Client: The target is a CobQ/CobB/MinD/ParA nucleotide binding domain-containing protein from Desulfovibrionaceae: MATVNMVLQGKGGVGKSLVASLLAQYFIEYDYPITCIDTDPVNTTFAGYDALQADIIEIMEGDNINQRCFDKLMDRIEKLPEDNISQMVVDNGAATFVPLGSYMAENVITEYLRDETPHNLRLHSVVTGGQAMHDTLDGLKQLLKAFPDTPIVLWLNPYFGNIVHNGIPFSDFKIYKNNIHRFESVVQLPIKNPSTFGQDLIHVLNQRMTFREVAASDMPTMQRHRIKKYWAEIKAEMDKAGLLEF

The starting nanobody is: DVQLVESGGGLVQAGGSLRVSCAASGRTDDIVLIGWFRQAPGKEREFVAAINWFVGKTYYADSVKGRFTISRDSAKNTVYLQMNSLKPEDTAVYYCAARGPGKPPRGAEPDYYDYWGQGTQVTVSS

Folding the sequences together gives this model.
């Protein structure tokens, strides 16, 4: 059994491919075999992380899924080793999210993966605060509808502001409470001061640097220290979420 | 530091049931996995069961799967091991053990656990 982590992120993340890069770096750090796939190569987002060595499998043709290209992705999934530790990270751009969900539902892909392969499918969705909050909630709602039987890991990203509406915290949002059985786990990203730490993080994300590369870089010592501490906090949250097999 | 206190051990006849408890105190926000190991006389300490402190995912050794159930009470910071259909080979000292983040590859290895209780004796008579 291997685990396929599909990252389905709408608009409003801190940086493109954040969750995909966090997952890949987490599995590398604990010596889990990984395969990284970028399905949208135009923006050089996930594939732009040279240290992660992502393969590009373009699955879109215009606004639709190209069936022949999607079959290449499925072939890669089916060839994953049955070692109980191998991980695949598939990063999907915001424009791919809705077409991919519809295509997978129409072609019964989640049933096929469950019934005809030894591998697990795990979905990752992001909710943010600030101006993009409602777009990311709409994305989550669409994900819940499109994939009724697939486990979801929910990522809470407070970089652009707390995830609140009229003083109500996310834990009390109806979309969360009414669907709590759908979530395998919740990963709370750390709340940090955006005027100082946020600048450090944005620089690292824009340069497509892994946290290991930051530690070995010639960046100023205090910047490297803050980034190292942030990564340690994220790893602890990911450990608590039970993402690695026993 | 985390402190672990076991209770509920004792003598039981084969086929019987027993529940052991582990109360955690101190820096319990550092716990990621908590569970049970056991050691029979003249044998090495072996994994029995564990539970993820936050999400409640459970893990069992093959020798106890289907007979033992691990659970938690988050309000009391307590983990329970319900042992059913007990056999004489289940006789051992049962140790509560916990570990923090940062060492995730195998939760069945005792060397990855930072915190240990004193143990409680479980004896299954034939």
């Amino acid at each position: 059994m291997a685990t396929v982590n599909m990252v389905l992120q709408g608009k409003g993340g801190v940086g493109k491919s954040l969750v995909a890069s966090l997952l890949a770096q987490y599995f590398i750090e604990y010596d889990y075999p990984i395969t990284c796939i970028d399905t949208d190569p135009v923006n050089t987002t996930f594939a732009g992380y040279d240290a992660l060595q992502a393969d590009i499998i373009e699955i879109m043709e215009g606004d639709n899924i190209n069936q022949r290209c999607f079959d290449k992705l499925m072939d890669r999934i089916e060839k994953l080793p049955e070692d109980n530790i191998s991980q695949m990270v598939v990063d999907n751009g915001a424009a791919t999210f809705v077409p991919l969900g519809s295509y997978m539902a129409e072609n019964v892909i989640t049933e096929y993966l469950r019934d005809e392969t030894p591998h697990n499918l795990r979905l990752h969705s992001v909710v943010t605060g600030g101006q993009a909050m409602h777009d990311t909630l709409d994305g989550l709602k669409q994900l819940l509808k499109a994939f009724p039987d697939t486990p979801i890991v929910l990522w809470l990203n407070p970089y652009f502001g707390n995830i609140v509406h009229n003083g109500i915290p996310f834990s009390d949002f109806k979309i969360y409470k009414n669907n709590i059985h759908r979530f395998e786990s919740v990963v709370q990203l750390p709340i940090k001061n955006p005027s100082t730490f946020g600048q450090d993080l944005i620089h690292v994300l824009n340069q497509r640097m892994t946290f290991r590369e930051v530690a070995a870089s010639d960046m100023p010592t205090m910047q490297r220290h803050r980034i190292k501490k942030y990564w340690a906090e994220i790893k602890a949250e990911m450990d608590k979420a039970g993402l690695l097999e026993f | 530091d985390v402190q672990l206190v076991e209770s509920g051990g004792g003598l039981v006849q084969a086929g019987g049931s027993l529940r052991v408890s582990c109360a955690a105190s101190g820096r319990t926000d550092d716990i990621v996995l908590i569970g049970w190991f056991r050691q029979a006389p003249g044998k090495e300490r072996e994994f029995v069961a564990a539970i993820n402190w936050f999400v409640g995912k459970t893990y069992y050794a093959d020798s106890v799967k289907g007979r033992f159930t691990i659970s938690r009470d988050s309000a009391k910071n307590t983990v329970y091991l319900q042992m059913n259909s007990l056999k004489p080979e289940d006789t051992a000292v049962y140790y509560c053990a916990a570990r923090g983040p940062g060492k995730p590859p195998r939760g069945a290895e005792p060397d990855y656990y930072d915190y240990w209780g004193q143990g409680t004796q479980v004896t299954v008579s034939s």

Numbering runs sequentially along each chain. How does the binder sit?

Consultant: Every structure and outcome here is a computed prediction, not a measurement. The binder covers the target's C-terminal end, where its L33, F47, A50, Y59 and A108 surround the target's F246. Binder V32, N52, F54, P101 and G102 meet the helix carrying A236, D239 and K240. At the edges, binder V55 touches S185 and A241, P104 touches Y30, and K57 forms a salt bridge with E245.

Client: In CDR1, V32 rests against the target's D239 and K240. Could V32->H give the binder a tighter hold?

Consultant: No, the predicted hold is far looser, with no reliable pose. The larger, more polar histidine may not fit where valine meets the helix.

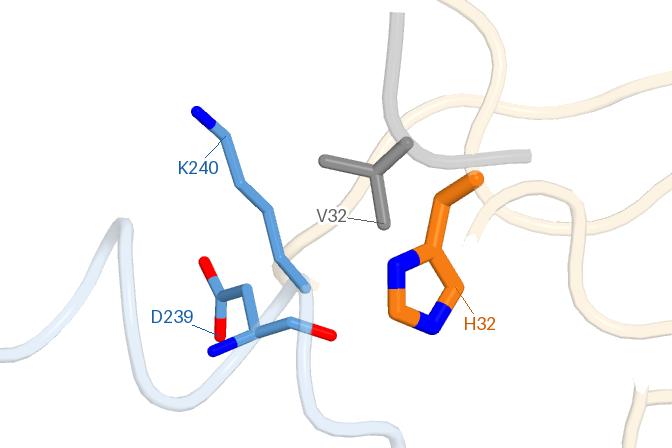
V32->H beside target D239 and K240, with the old side chain gray, the new one orange and the target's residues blue. These views use one predicted model apiece and draw its polar contacts as dashes; the description keeps to bonds found in a majority of the models.

Client: Do D29->S, Y59->I and P105->K together help or hurt? D29 has no lasting contact, Y59 lies against target F246, and P105 grazes Y32, E245 and F246.

Consultant: They hurt predicted binding badly, and no convincing pose emerges. Losing an aromatic neighbor of F246 could matter, but the three effects can't be separated.

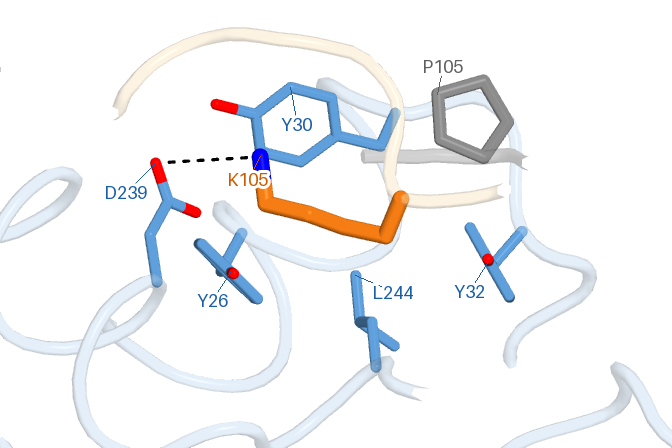
P105->K with target Y26, Y30, Y32, D239 and L244.

Client: Tell me whether F54->Y, G102->A and Y113->H gain or lose affinity. F54 leans on target K240, G102's backbone hydrogen-bonds to D239, and Y113 skims F246.

Consultant: This variant loses a great deal of predicted affinity. The substitutions look modest, and without a trustworthy pose the cause stays open.

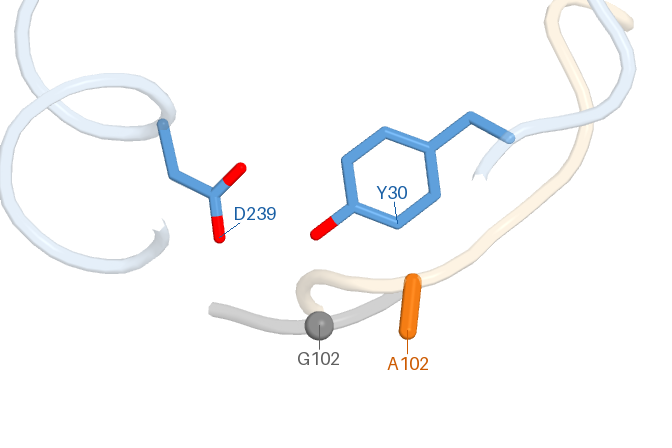
G102->A near target Y30 and D239.

Client: True or false: compared with the incumbent, our best design so far, Y59->F, P105->N and G107->L change binding very little. All three original residues border target F246, the latter two only lightly.

Consultant: False; predicted binding deteriorates sharply, leaving no dependable pose. Removing a proline and a glycine might reshape CDR3, though the lost tyrosine hydroxyl could also contribute.

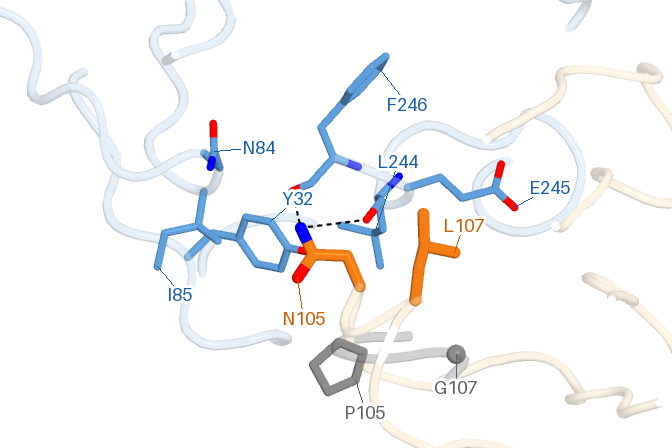
P105->N and G107->L with target Y32, L244, E245 and F246 among the residues drawn.

Client: P101, in CDR3, sits against the target's A236 and D239. Could P101->K tighten the hold?

Consultant: No, the modelled hold is much looser, and the binder finds no clear placement. Despite the acidic D239 nearby, a long, charged chain probably suits this spot beside A236 and K240 poorly.

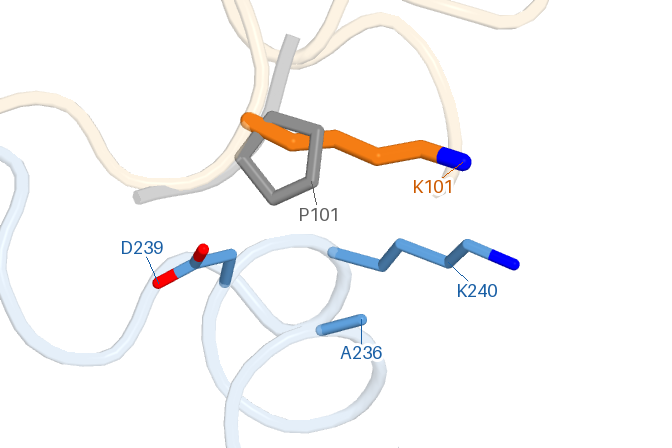
P101->K beside target A236, D239 and K240.

Client: Does P101->R, with A108->S and D111->S, help or hurt? P101 meets that same helix, A108 touches target F246, and D111 has no stable partner.

Consultant: It hurts heavily in the prediction, with no credible pose. Arginine may share lysine's problem, but a polar serine beside F246 is another suspect.

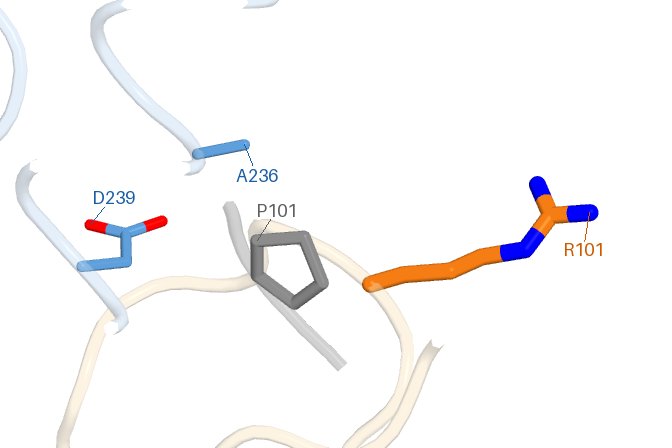
P101->R near target A236 and D239, with the variant laid onto the earlier design's pose.

Client: Tell me whether G102->K, at the backbone hydrogen bond to target D239, gains or loses affinity.

Consultant: It loses much of its predicted affinity, and the pose is uncertain. Lysine's length or positive charge may disturb this turn of the loop.

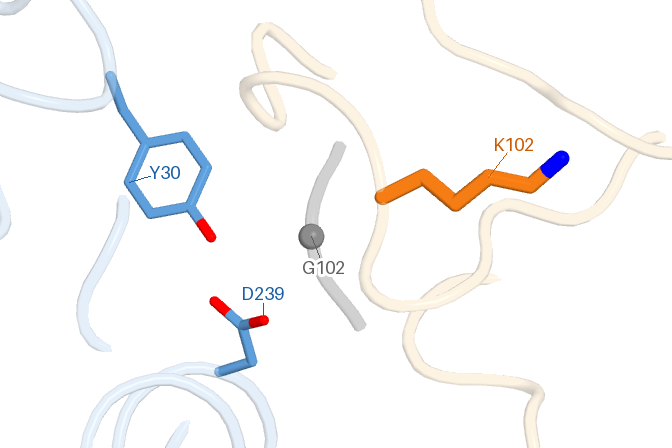
G102->K near target Y30 and D239.

Client: True or false: L33->R, F54->S and G102->Y change binding very little. The originals contact the target's F246, K240 and D239, respectively.

Consultant: False; computed binding deteriorates severely, with no settled pose. Charge beside F246, a missing ring at K240 and added bulk near D239 are all plausible causes.

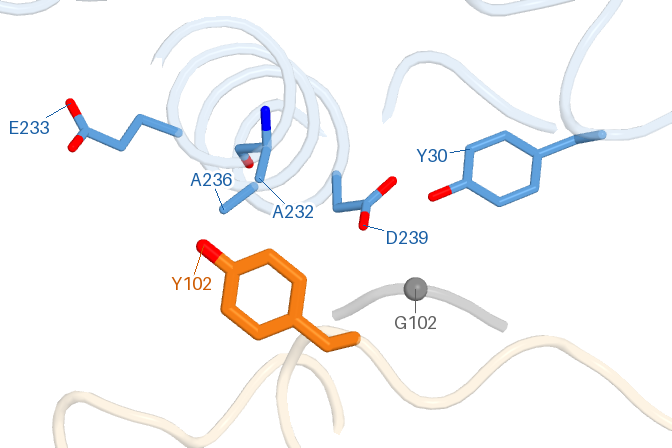
G102->Y near target Y30, A236 and D239, with the variant overlaid on the earlier design's pose.

Client: Could L33->S, Y59->M and P101->N give a tighter hold? L33 and Y59 flank target F246, while P101 meets A236 and D239.

Consultant: No, the predicted hold is looser. M59 still touches F246 and N101 keeps A236. Binder S33 hydrogen-bonds to E245, R99 forms a salt bridge with it, and K57 reaches E184. However, F47 leaves F246, and both V32 and N52 lose K240. The new contacts apparently don't repay those losses.

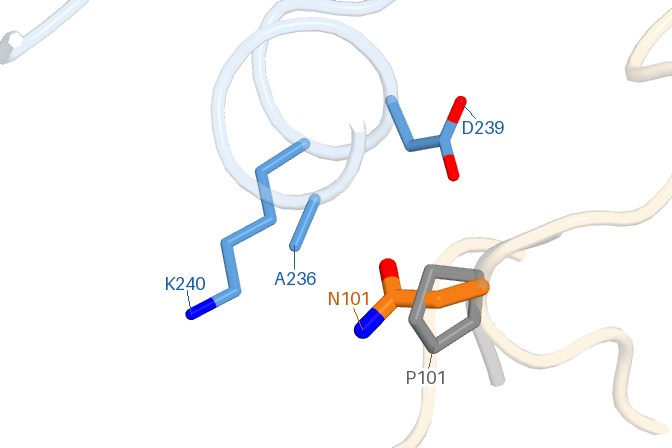
P101->N beside target A236, D239 and K240.

Client: Does G102->V help or hurt, given glycine's backbone bond to target D239?

Consultant: It hurts predicted binding. The bond disappears and valine only brushes Y30, while binder V32 loses K240 and P101 loses A236. A side chain branching so near the backbone may shift the loop.

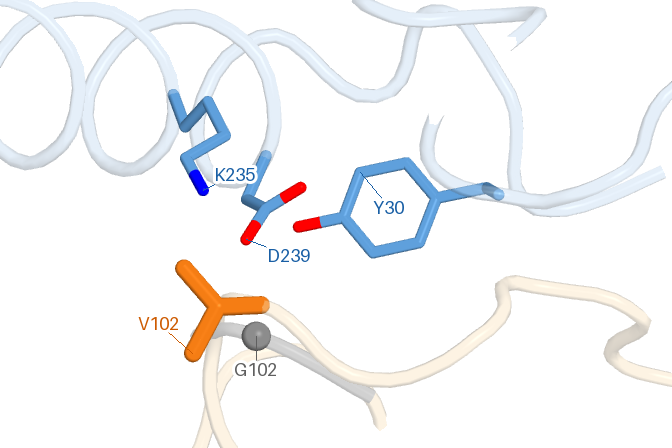
G102->V with target Y30, K235 and D239.

Client: In CDR2, N52 hydrogen-bonds to the backbone of target K240. Tell me whether N52->Q gains or loses affinity.

Consultant: It loses predicted affinity. Glutamine misses that bond and only grazes G242 and L244. One extra methylene probably puts the amide out of position.

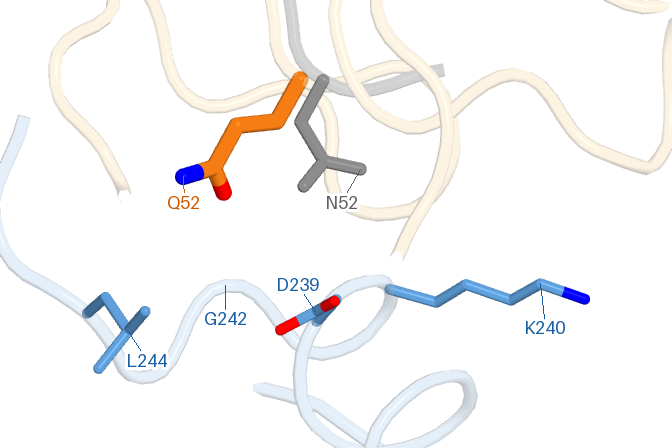
N52->Q among target D239, K240, G242 and L244.

Client: True or false: F54->W, G100->L and G102->D change binding very little. F54 rests on target K240, G100 has no persistent contact, and G102 bonds to D239.

Consultant: False; predicted binding improves, and this variant becomes the incumbent. W54 stays on K240, D102 keeps the backbone bond to D239, and L100 finds no regular partner. Binder D29 gains a backbone hydrogen bond to K240. Tryptophan may cover the lysine's hydrocarbon stem better, but no single mutation can take the credit. Position 102 evidently needn't be glycine.

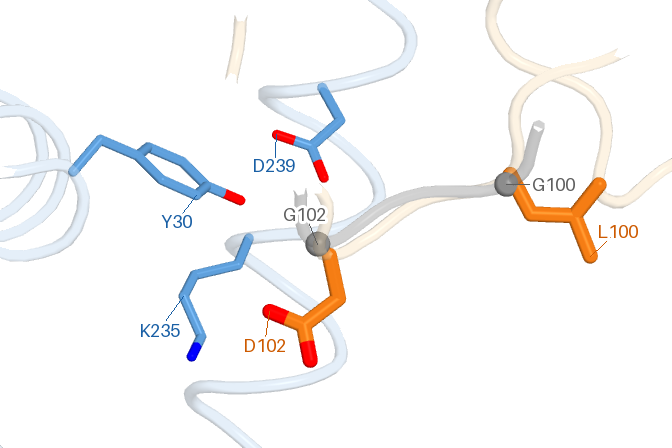
G102->D and G100->L with target Y30, K235 and D239.

Client: In this incumbent, P101 rests on target A236. Could P101->V tighten the hold?

Consultant: Yes, the predicted hold is tighter, so V101 is carried forward too. It touches both A236 and K240. A compact, nonpolar side chain seems to suit the alanine's methyl and the lysine's stem, consistent with the poorer variants carrying lysine, arginine or asparagine here.

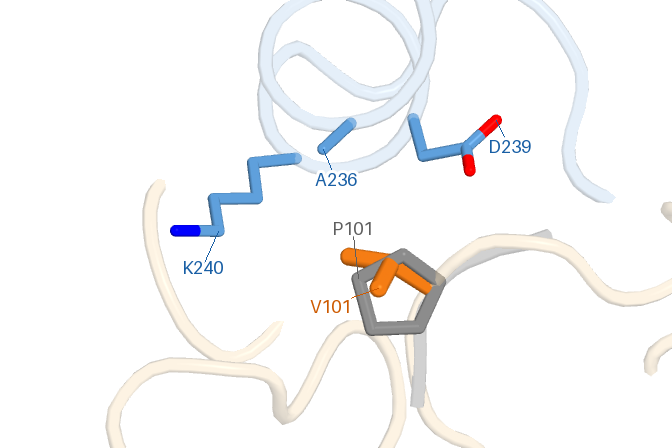
P101->V beside target A236, D239 and K240.

Client: Y112 in CDR3 makes no sustained target contact. Does Y112->P help or hurt?

Consultant: It hurts in the prediction. Proline makes no contact either, yet binder F47 and A50 lose F246, and P104 replaces P105 against Y30. Binder R99 gains a salt bridge to E245, and R106 bonds to the backbone of target E29. Proline probably rearranges CDR3 at the expense of enclosing F246.

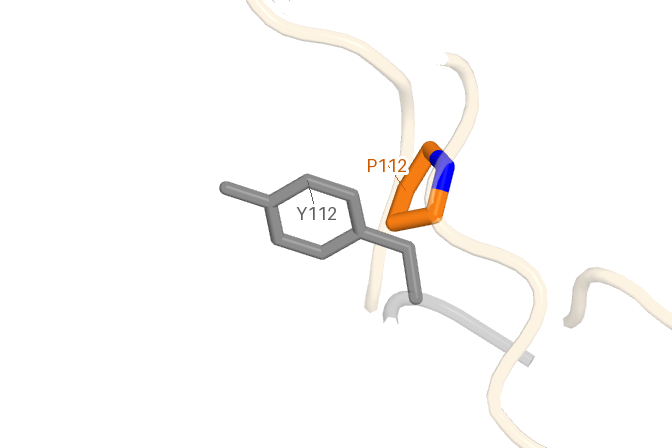
Y112->P, with no target residue close enough to be drawn.

Client: Tell me whether D114->N, at another position without a steady target partner, gains or loses affinity.

Consultant: Neither; predicted affinity is about the same, and the incumbent stays. Asparagine also remains off the target, so this charge seems to matter little.

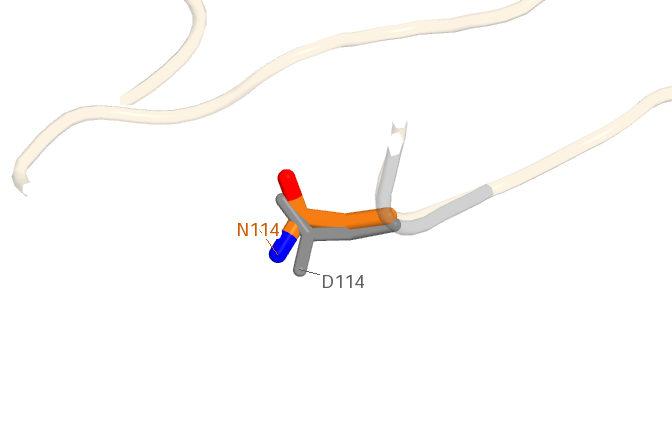
D114->N, with no target residue near enough to show.

Client: True or false: K103->T, D111->E and Y112->P change binding very little. K103 brushes target Y30, and the other two have no regular contact.

Consultant: False; predicted binding deteriorates greatly. None of the new residues keeps a target contact. As with Y112->P alone, F47 and A50 lose F246, P104 displaces P105 at Y30, and R99 pairs with E245. Binder D102 also sits close to the like-charged D239, and repulsion may deepen the loss.

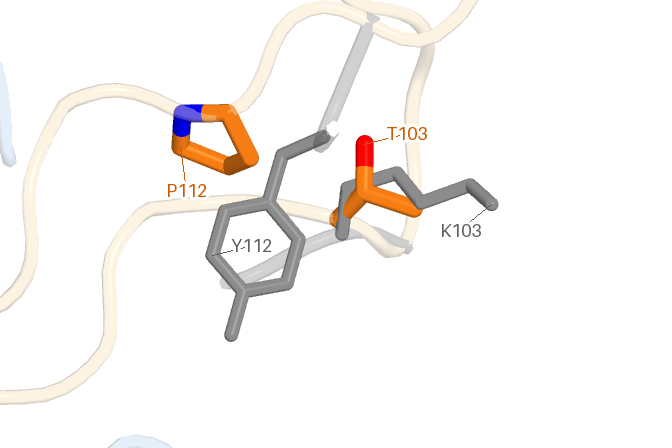
K103->T and Y112->P, with no target residue within drawing range.

Client: Which design is best overall?

Consultant: The one carrying F54->W, G100->L, P101->V and G102->D. It is predicted to bind far better than the start, with a confidently modelled interface.

Its sequence is: DVQLVESGGGLVQAGGSLRVSCAASGRTDDIVLIGWFRQAPGKEREFVAAINWWVGKTYYADSVKGRFTISRDSAKNTVYLQMNSLKPEDTAVYYCAARLVDKPPRGAEPDYYDYWGQGTQVTVSS

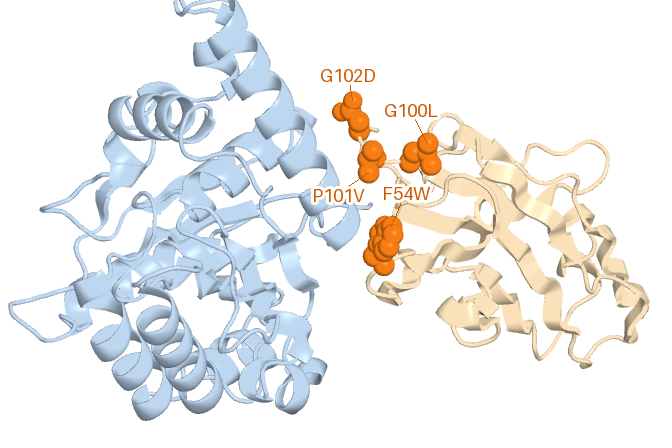
The whole final complex, with the target pale blue, the binder pale orange and the side chains that differ from the start as orange spheres.

Client: So what does this target want from a binder?

Consultant: The predictions favor a largely nonpolar pocket for the target's F246, built from binder L33, F47, A50, Y59 and A108. Along the target's A236 to K240 stretch, they favor compact valines at binder positions 32 and 101, an aromatic at 54, and hydrogen bonds from N52's short amide and the backbones of 29 and 102. Tryptophan at 54 and aspartate at 102 are supported only together with L100. At the edges, binder V55 covers S185 and A241, and P105 covers Y30, Y32 and L244.

They disfavor histidine at 32, glutamine at 52, lysine at 101 or 102, valine at 102, and proline at 112. They also argue against trading the packing around F246 for polar contacts with E245.